# Antibody Fv variants against succinate dehydrogenase assembly factor 2

The target was mitochondrial succinate dehydrogenase assembly factor 2 from Aedes aegypti.

Target sequence: VPSNEGNKPPTPMIDLEDKSLPIPIYKEKKNEPLQLQKSRLLYQSRKRGMLENGLLLSTFAAKHLESMDVKQTKLYDQLINMPTNDWDIFYWATGVKPTPAEYDNEIMALLKDHVKNANREKRICQPNLY

Starting Fv, numbered sequentially along each chain: VH: EVQLVQSGAEVKKPGESLKISCKGSGYTTPFYYLGWVRQMPGKGLEWMGLIFNVLGVIEYSPSFQGQVTISADKSITTAYLQWSSLKASDTAMYYCARIDFSPHEYRISWGQGTLVTVSS VL: DIVMTQTPLSSPVTLGQPASISCRSSQSLVDSSGNSRLSWLQQRPGQPPRLLIYEASNRASGVPDRFSGSGAGTDFTLKISRVEAEDVGVYYCMQVVMNPITFGGGTKVEIK

The two are predicted to dock like this:
């Protein structure tokens, strides 16, 4: 009878083959159609390495992303993909740190309004979408 | 230190509505989550959903979406968990939890639990 | 959803001996600051959960130093260096890196 070579638990398969999200995404993708770009940004807004920004960006994207034009979509792409520290996005949006000039644009203004105008009396995050 | 005090145990019949509460007090940070956890008899912990105080948004775990309603007062100091029509399978212990966060640490405070029993 | 897998499901331990509990996540728990957002909870019989360890290795206030956490990324361990009667209960790992927050299935520690 072969000897027990080791009593190790099986190693689960951790290798995720999500090829739609190259890591990291620091540069503008050439020839990306706007609809595909918005689909990618929606995914990236939900999949932060930070629960706080997952909630901040996914709710912002749900409200604003579909209606963004090409310029706005590019600004949002830059905002969520160029900063090296995701906490900075949270600090800028909540006013803990001043926003750098390169991100001080209409998308950041919308994001700050999203935080201020979170309709504390309104239950918009309890959707009847089943 | 944060303290979370939950409303008392409930005995209900199927089809009845119910709203339970969790009131926080003590030291707070400016950024936190306030949420609910279910523990069915003899089972583990299940995250149900949370309120993120920065945005006032409520996020449900997928299996609880549409099954319960989470809400809070205006200051997001008291959280509520509601059922419009209870089922026997809703019999469980319900805990509230508050997660205070910063770049350097997370702290989790727990309520004492509210036992909900749903039986004919 | 991030799946959290604990082993063993049950850990009967002789009083005064060590116990070791493993938690494996389906995805990295490292946040944007480089911290693993893994917590360990203790639930004694009939009591609410209690935070033991946060960010993989930091003991919460009032937690005895016989409890220690280690690991990063996807593989984490909680150790109790010398199990005492008061350590009986169920231990859970918990991730807070992304929504929805998820728990491991629990590990029951009991005295044999």

All structures and effects on binding described here were computed, not measured in a laboratory.

1. The swap VH F31H replaced a phenylalanine that rested against target F90 and V96. The variant was predicted to engage the target about as tightly as the starting design, which remained the baseline. Histidine only grazed target F90, T94 and V96, while contacts appeared elsewhere, including a hydrogen bond from VH K19 to target Q126. These may have offset the looser packing.

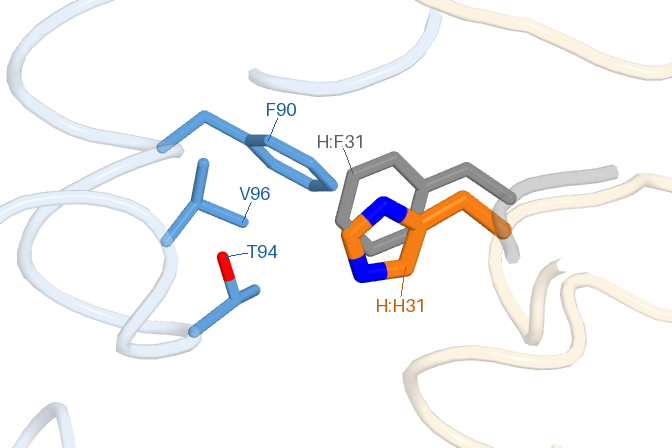
VH F31H with target F90, T94 and V96, showing the old side chain in gray, the new one in orange and target residues in blue. In every panel, a dashed line is a polar contact in that particular model; the discussion ignores those that don't recur across predictions.

2. VH F52R put arginine in place of a ring that touched target E52, L55 and F90. It was predicted to underperform the baseline by a wide margin and was dropped. The Fv could not be placed reliably on the target. A flexible, charged side chain probably suited this largely nonpolar patch poorly, even with a glutamate nearby.

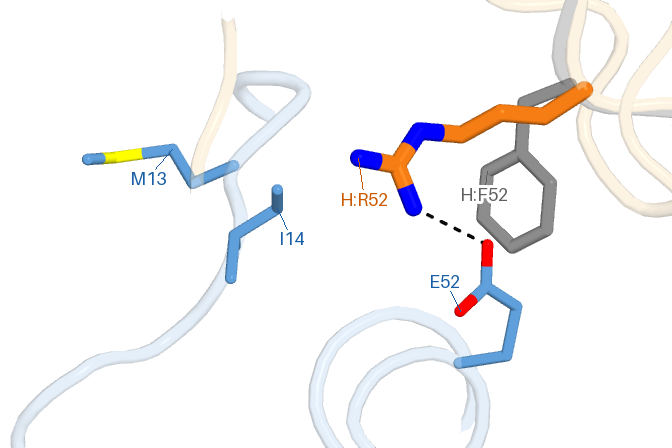
VH F52R with target M13, I14 and E52, the old binder overlaid on the new pose.

3. VH Y33K removed a tyrosine that lay against target L51, E52 and L55 and hydrogen-bonded to the backbone of that glutamate. Predicted binding went down, and the tyrosine stayed. No dependable pose emerged. Lysine can donate hydrogen bonds, but it presumably could not replace the broad ring covering the two leucines.

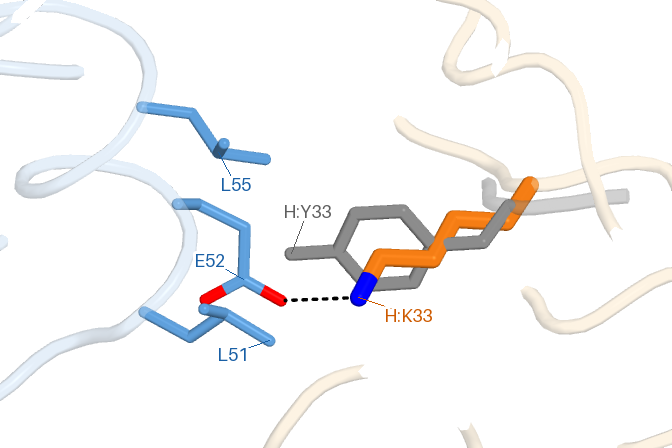
VH Y33K with target L51, E52 and L55.

4. VH Y106L changed a CDR-H3 tyrosine that hydrogen-bonded to target E52. The variant was expected to engage the target less tightly than the baseline and was set aside. Leucine found no lasting contact, and packing was lost between VH Y33 and target E52 and between VL I101 and target L51. New backbone hydrogen bonds to target N119 apparently did not make up for a side chain unable to bond to the glutamate.

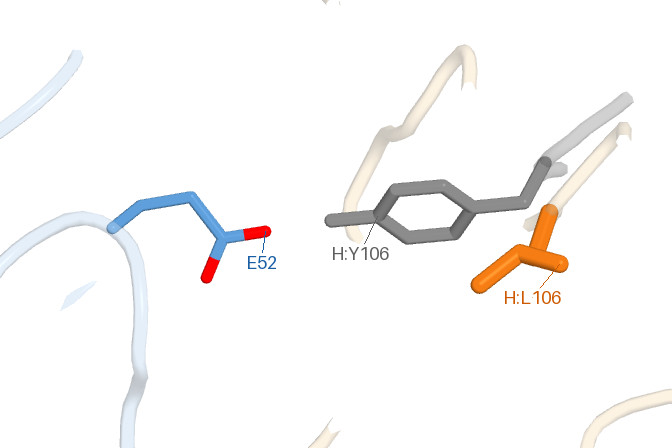
VH Y106L with target E52.

5. VL N99I replaced a CDR-L3 asparagine that leaned on target L51. In the prediction it roughly matched the baseline, so it was not kept. Isoleucine touched the same leucine, but the pose shifted. VH N53 and V54 gained backbone hydrogen bonds to target R120, while VL V97 and I101 lost their contacts with target L51. The gains and losses may have cancelled.

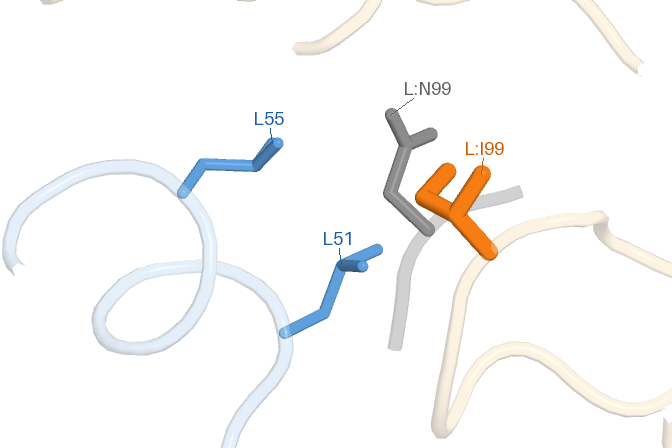
VL N99I with target L51 and L55.

6. VH P103W exchanged a CDR-H3 proline that sat against target W87 and Y91. Predicted binding went up, and this variant became the baseline. In a shifted pose, tryptophan only brushed target G6 and K8, VH N53 gained a backbone hydrogen bond to target K122, and VH F52 left target F90. These contacts did not clearly explain the gain. Removing proline's backbone constraint may have let the loop settle more favorably.

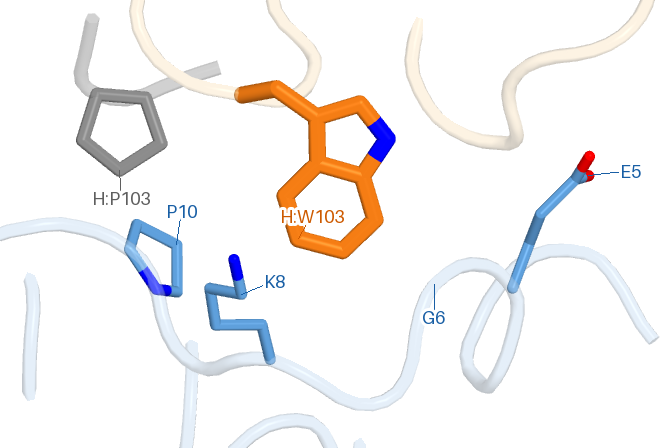
VH P103W with target E5, G6, K8 and P10, the old binder overlaid on the new pose.

7. VH Y106V put valine in place of the tyrosine that hydrogen-bonded to target E52. The variant was predicted to hold the target far less tightly than the baseline and was discarded. Its placement on the target was uncertain. Valine, like leucine, lacks both the hydroxyl and the reach of tyrosine, which suggested that the link to the glutamate mattered.

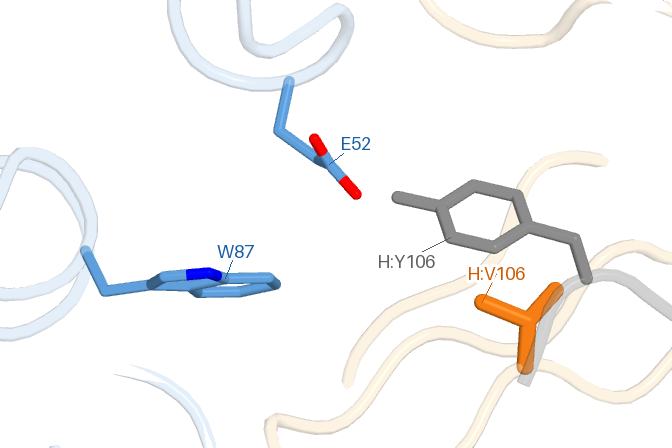
VH Y106V with target E52 and W87.

8. VH P30T altered a CDR-H1 proline with no consistent target contact. Its computed standing was about level with the baseline, which was retained. Threonine found no steady partner either. The Fv moved, gaining backbone hydrogen bonds to target R120 and R123 while losing one to K122 and some packing on L55 and T59, in what seemed an even trade.

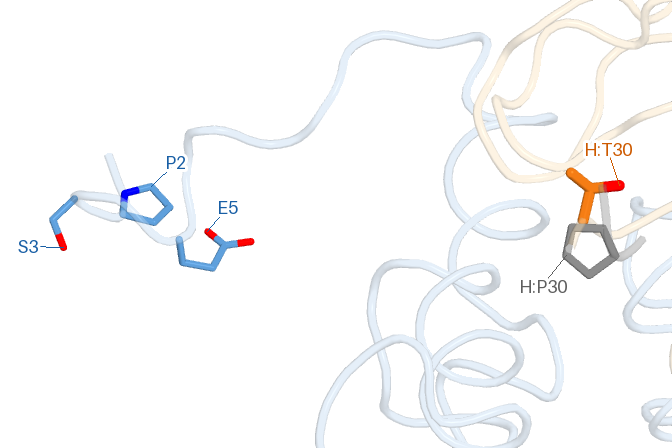
VH P30T with target P2, S3 and E5.

9. VL D31W replaced a CDR-L1 aspartate that had no stable contact with the target. Predicted binding fell sharply, and the aspartate stayed. Tryptophan lay against target G49, M50, E52 and W87, but the pose changed. Despite some new packing elsewhere, VH Y33 lost its hydrogen bond to target E52, VH N53 its bond to target K122, and VH V57 its contact with target T59. The bulky ring probably made room for itself at the expense of better interactions.

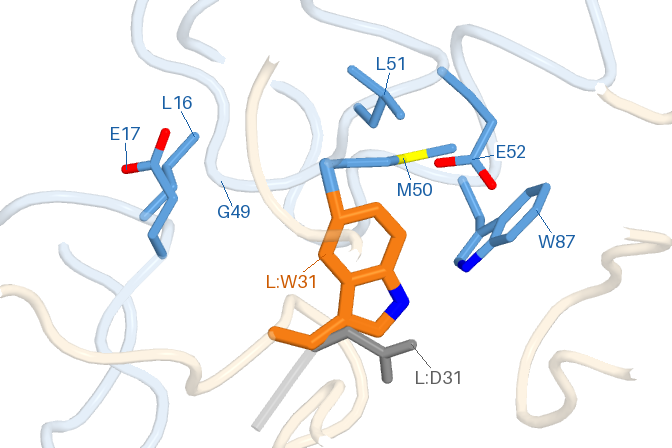
VL D31W with target residues including G49, M50, E52 and W87.

10. VH T29Y enlarged a CDR-H1 threonine that made no persistent target contact. The variant was modelled as engaging the target less tightly than the baseline and was not carried forward. Tyrosine also lacked a steady partner. As the pose shifted, VH K19 bonded to the backbone of target Q126 and P127, while VH N53 lost target K122 and VH V57 lost target T59. The cost was probably indirect, although the contacts left its cause unclear.

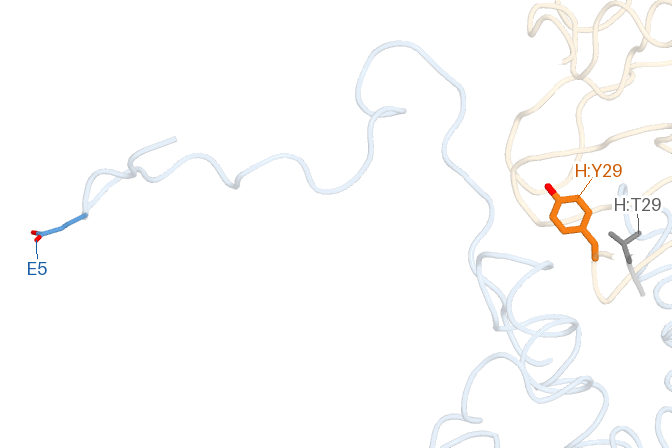
VH T29Y with target E5.

11. VH L50D introduced aspartate where a leucine had lightly touched target L51 and L55. The swap was predicted to fall far short of the baseline and was dropped. It gave no trustworthy pose. A charge beside these nonpolar residues was probably costly to bury, and the original leucine may also have supported neighboring Fv side chains.

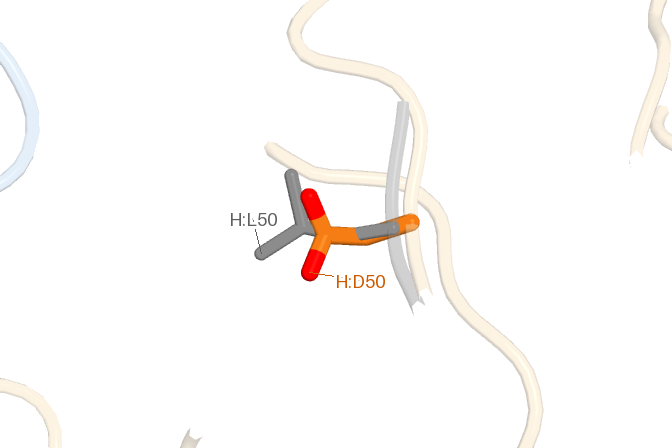
VH L50D, with the old binder overlaid on the new pose.

12. VH F31Y added a hydroxyl to the ring that rested on target F90, T94 and V96. Predicted binding stayed about the same, and the baseline was unchanged. In an altered pose, tyrosine met target P12 and M13 instead, and VH F52 regained target F90. Together with the histidine variant, this suggested that VH position 31 tolerated different rings and partners.

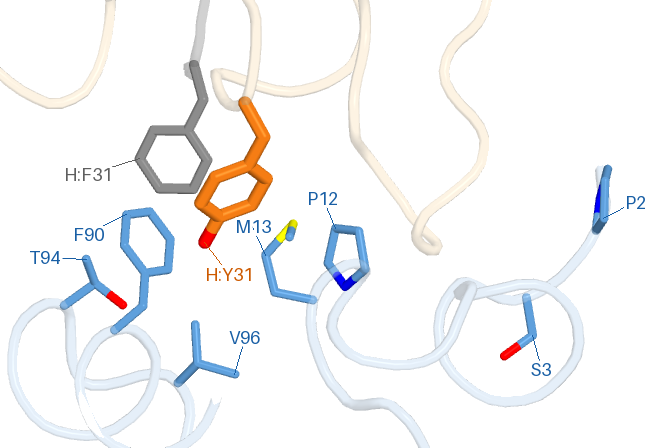
VH F31Y with target residues including P12, M13, F90, T94 and V96.

13. VH V57L lengthened a CDR-H2 side chain that touched target T59. The variant was predicted to engage the target more tightly and became the baseline, now carrying VH V57L/P103W. Leucine kept target T59 and also reached target L55. The pose adjusted, with backbone hydrogen bonds from VH N53 and V54 to target R120 replacing the one to target K122. The longer nonpolar side chain probably covered this helical surface more fully.

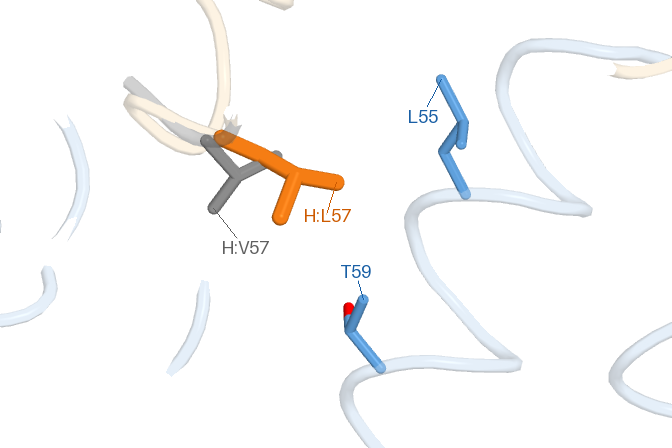
VH V57L with target L55 and T59, the old binder overlaid on the new pose.

14. VH F52I substituted isoleucine for the phenylalanine lying against target E52, L55 and F90. In the prediction it greatly underperformed the baseline and was discarded. No reliable binding arrangement was found. Since arginine had also fared badly, the position appeared to need the size and flat shape of a ring, beyond simple hydrophobicity.

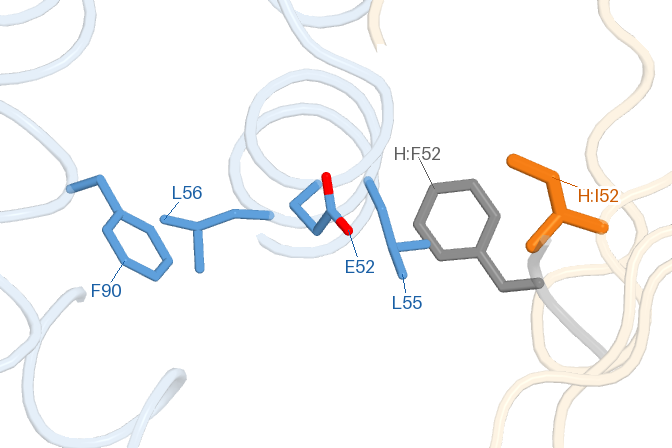
VH F52I with target E52, L55, L56 and F90.

15. VH W103K replaced the tryptophan, which in the current baseline lay against target W87 and Y91 and made a backbone hydrogen bond to the latter. Predicted binding went up slightly, making this variant the baseline. Lysine had no steady target contact, the pose shifted, and VL I101 lost target L51. The contacts did not account for the small gain. Both swaps at VH position 103 fit the idea that losing proline mattered more than any particular side-chain contact.

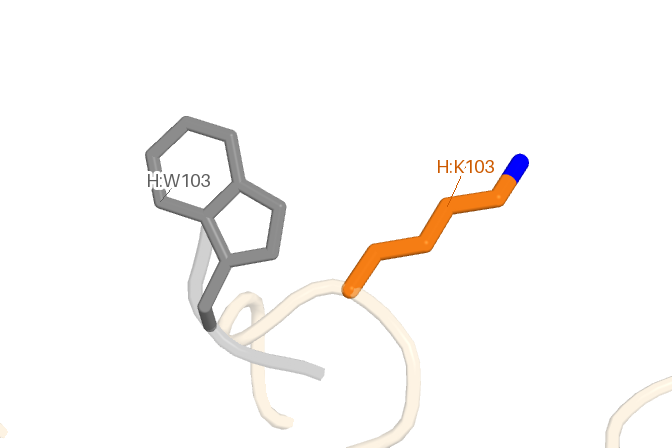
VH W103K, with the old binder overlaid on the new pose.

16. VH H104W changed a histidine that touched target W87 and Y91 and hydrogen-bonded to that tyrosine. The variant was expected to engage the target about as tightly as the baseline and was not adopted. Tryptophan met target V1 in a shifted pose, and VH Y106 no longer packed against target E52. New contacts, including VH F31 with target Y91 and VH F52 with target F90, may have compensated.

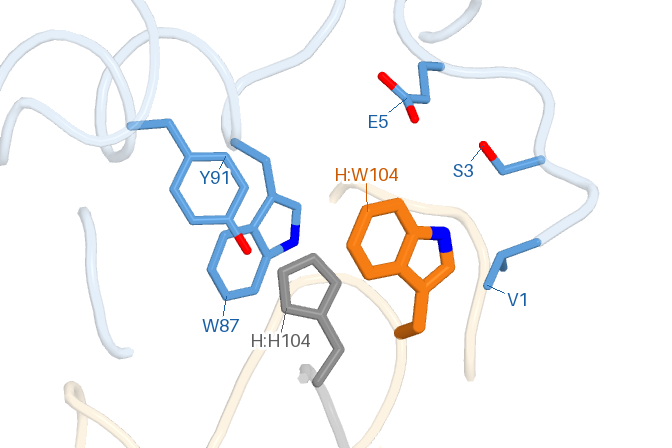
VH H104W with target V1, S3, E5, W87 and Y91.

The best design overall was variant 15, which differed from the start by VH V57L/P103K. Its predicted binding was far better than that of the starting Fv, and its interface was modelled with confidence.

Final Fv: VH: EVQLVQSGAEVKKPGESLKISCKGSGYTTPFYYLGWVRQMPGKGLEWMGLIFNVLGLIEYSPSFQGQVTISADKSITTAYLQWSSLKASDTAMYYCARIDFSKHEYRISWGQGTLVTVSS VL: DIVMTQTPLSSPVTLGQPASISCRSSQSLVDSSGNSRLSWLQQRPGQPPRLLIYEASNRASGVPDRFSGSGAGTDFTLKISRVEAEDVGVYYCMQVVMNPITFGGGTKVEIK

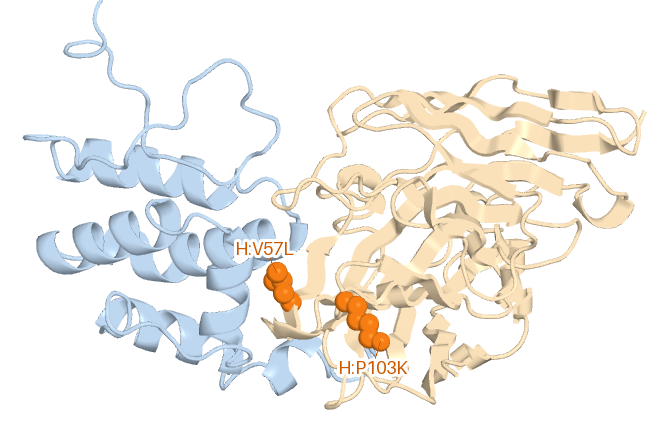
The whole final complex, with the target in pale blue, the Fv in pale orange and the side chains changed by VH V57L/P103K as orange spheres.

The predictions favored a binder that covered target L51, L55 and F90 with aromatic and nonpolar side chains while giving target E52 polar partners. Tyrosine was preferred at VH positions 33 and 106, both of which hydrogen-bonded to that glutamate, along with phenylalanine at VH 52 and leucine at VH 50. Several untested residues completed the modelled interface. VL R37 formed a salt bridge with target E52, VH F101 lay against target E52, W87 and F90, and VH L55 met target L56, H114 and V115. VL S32 and V97 bonded to the backbone of target G49 and L51, respectively.

The favored changes were leucine at VH 57, long enough to span target L55 and T59, and replacement of the proline at VH 103, where lysine slightly outdid tryptophan. VH 31, VH 30, VH 104 and VL 99 accepted the swaps tried without benefit. The predictions argued against removing the rings around target E52, placing a charge at VH 33, 50 or 52, and adding bulky aromatics at VL 31 or VH 29, even when the new ring made contacts of its own.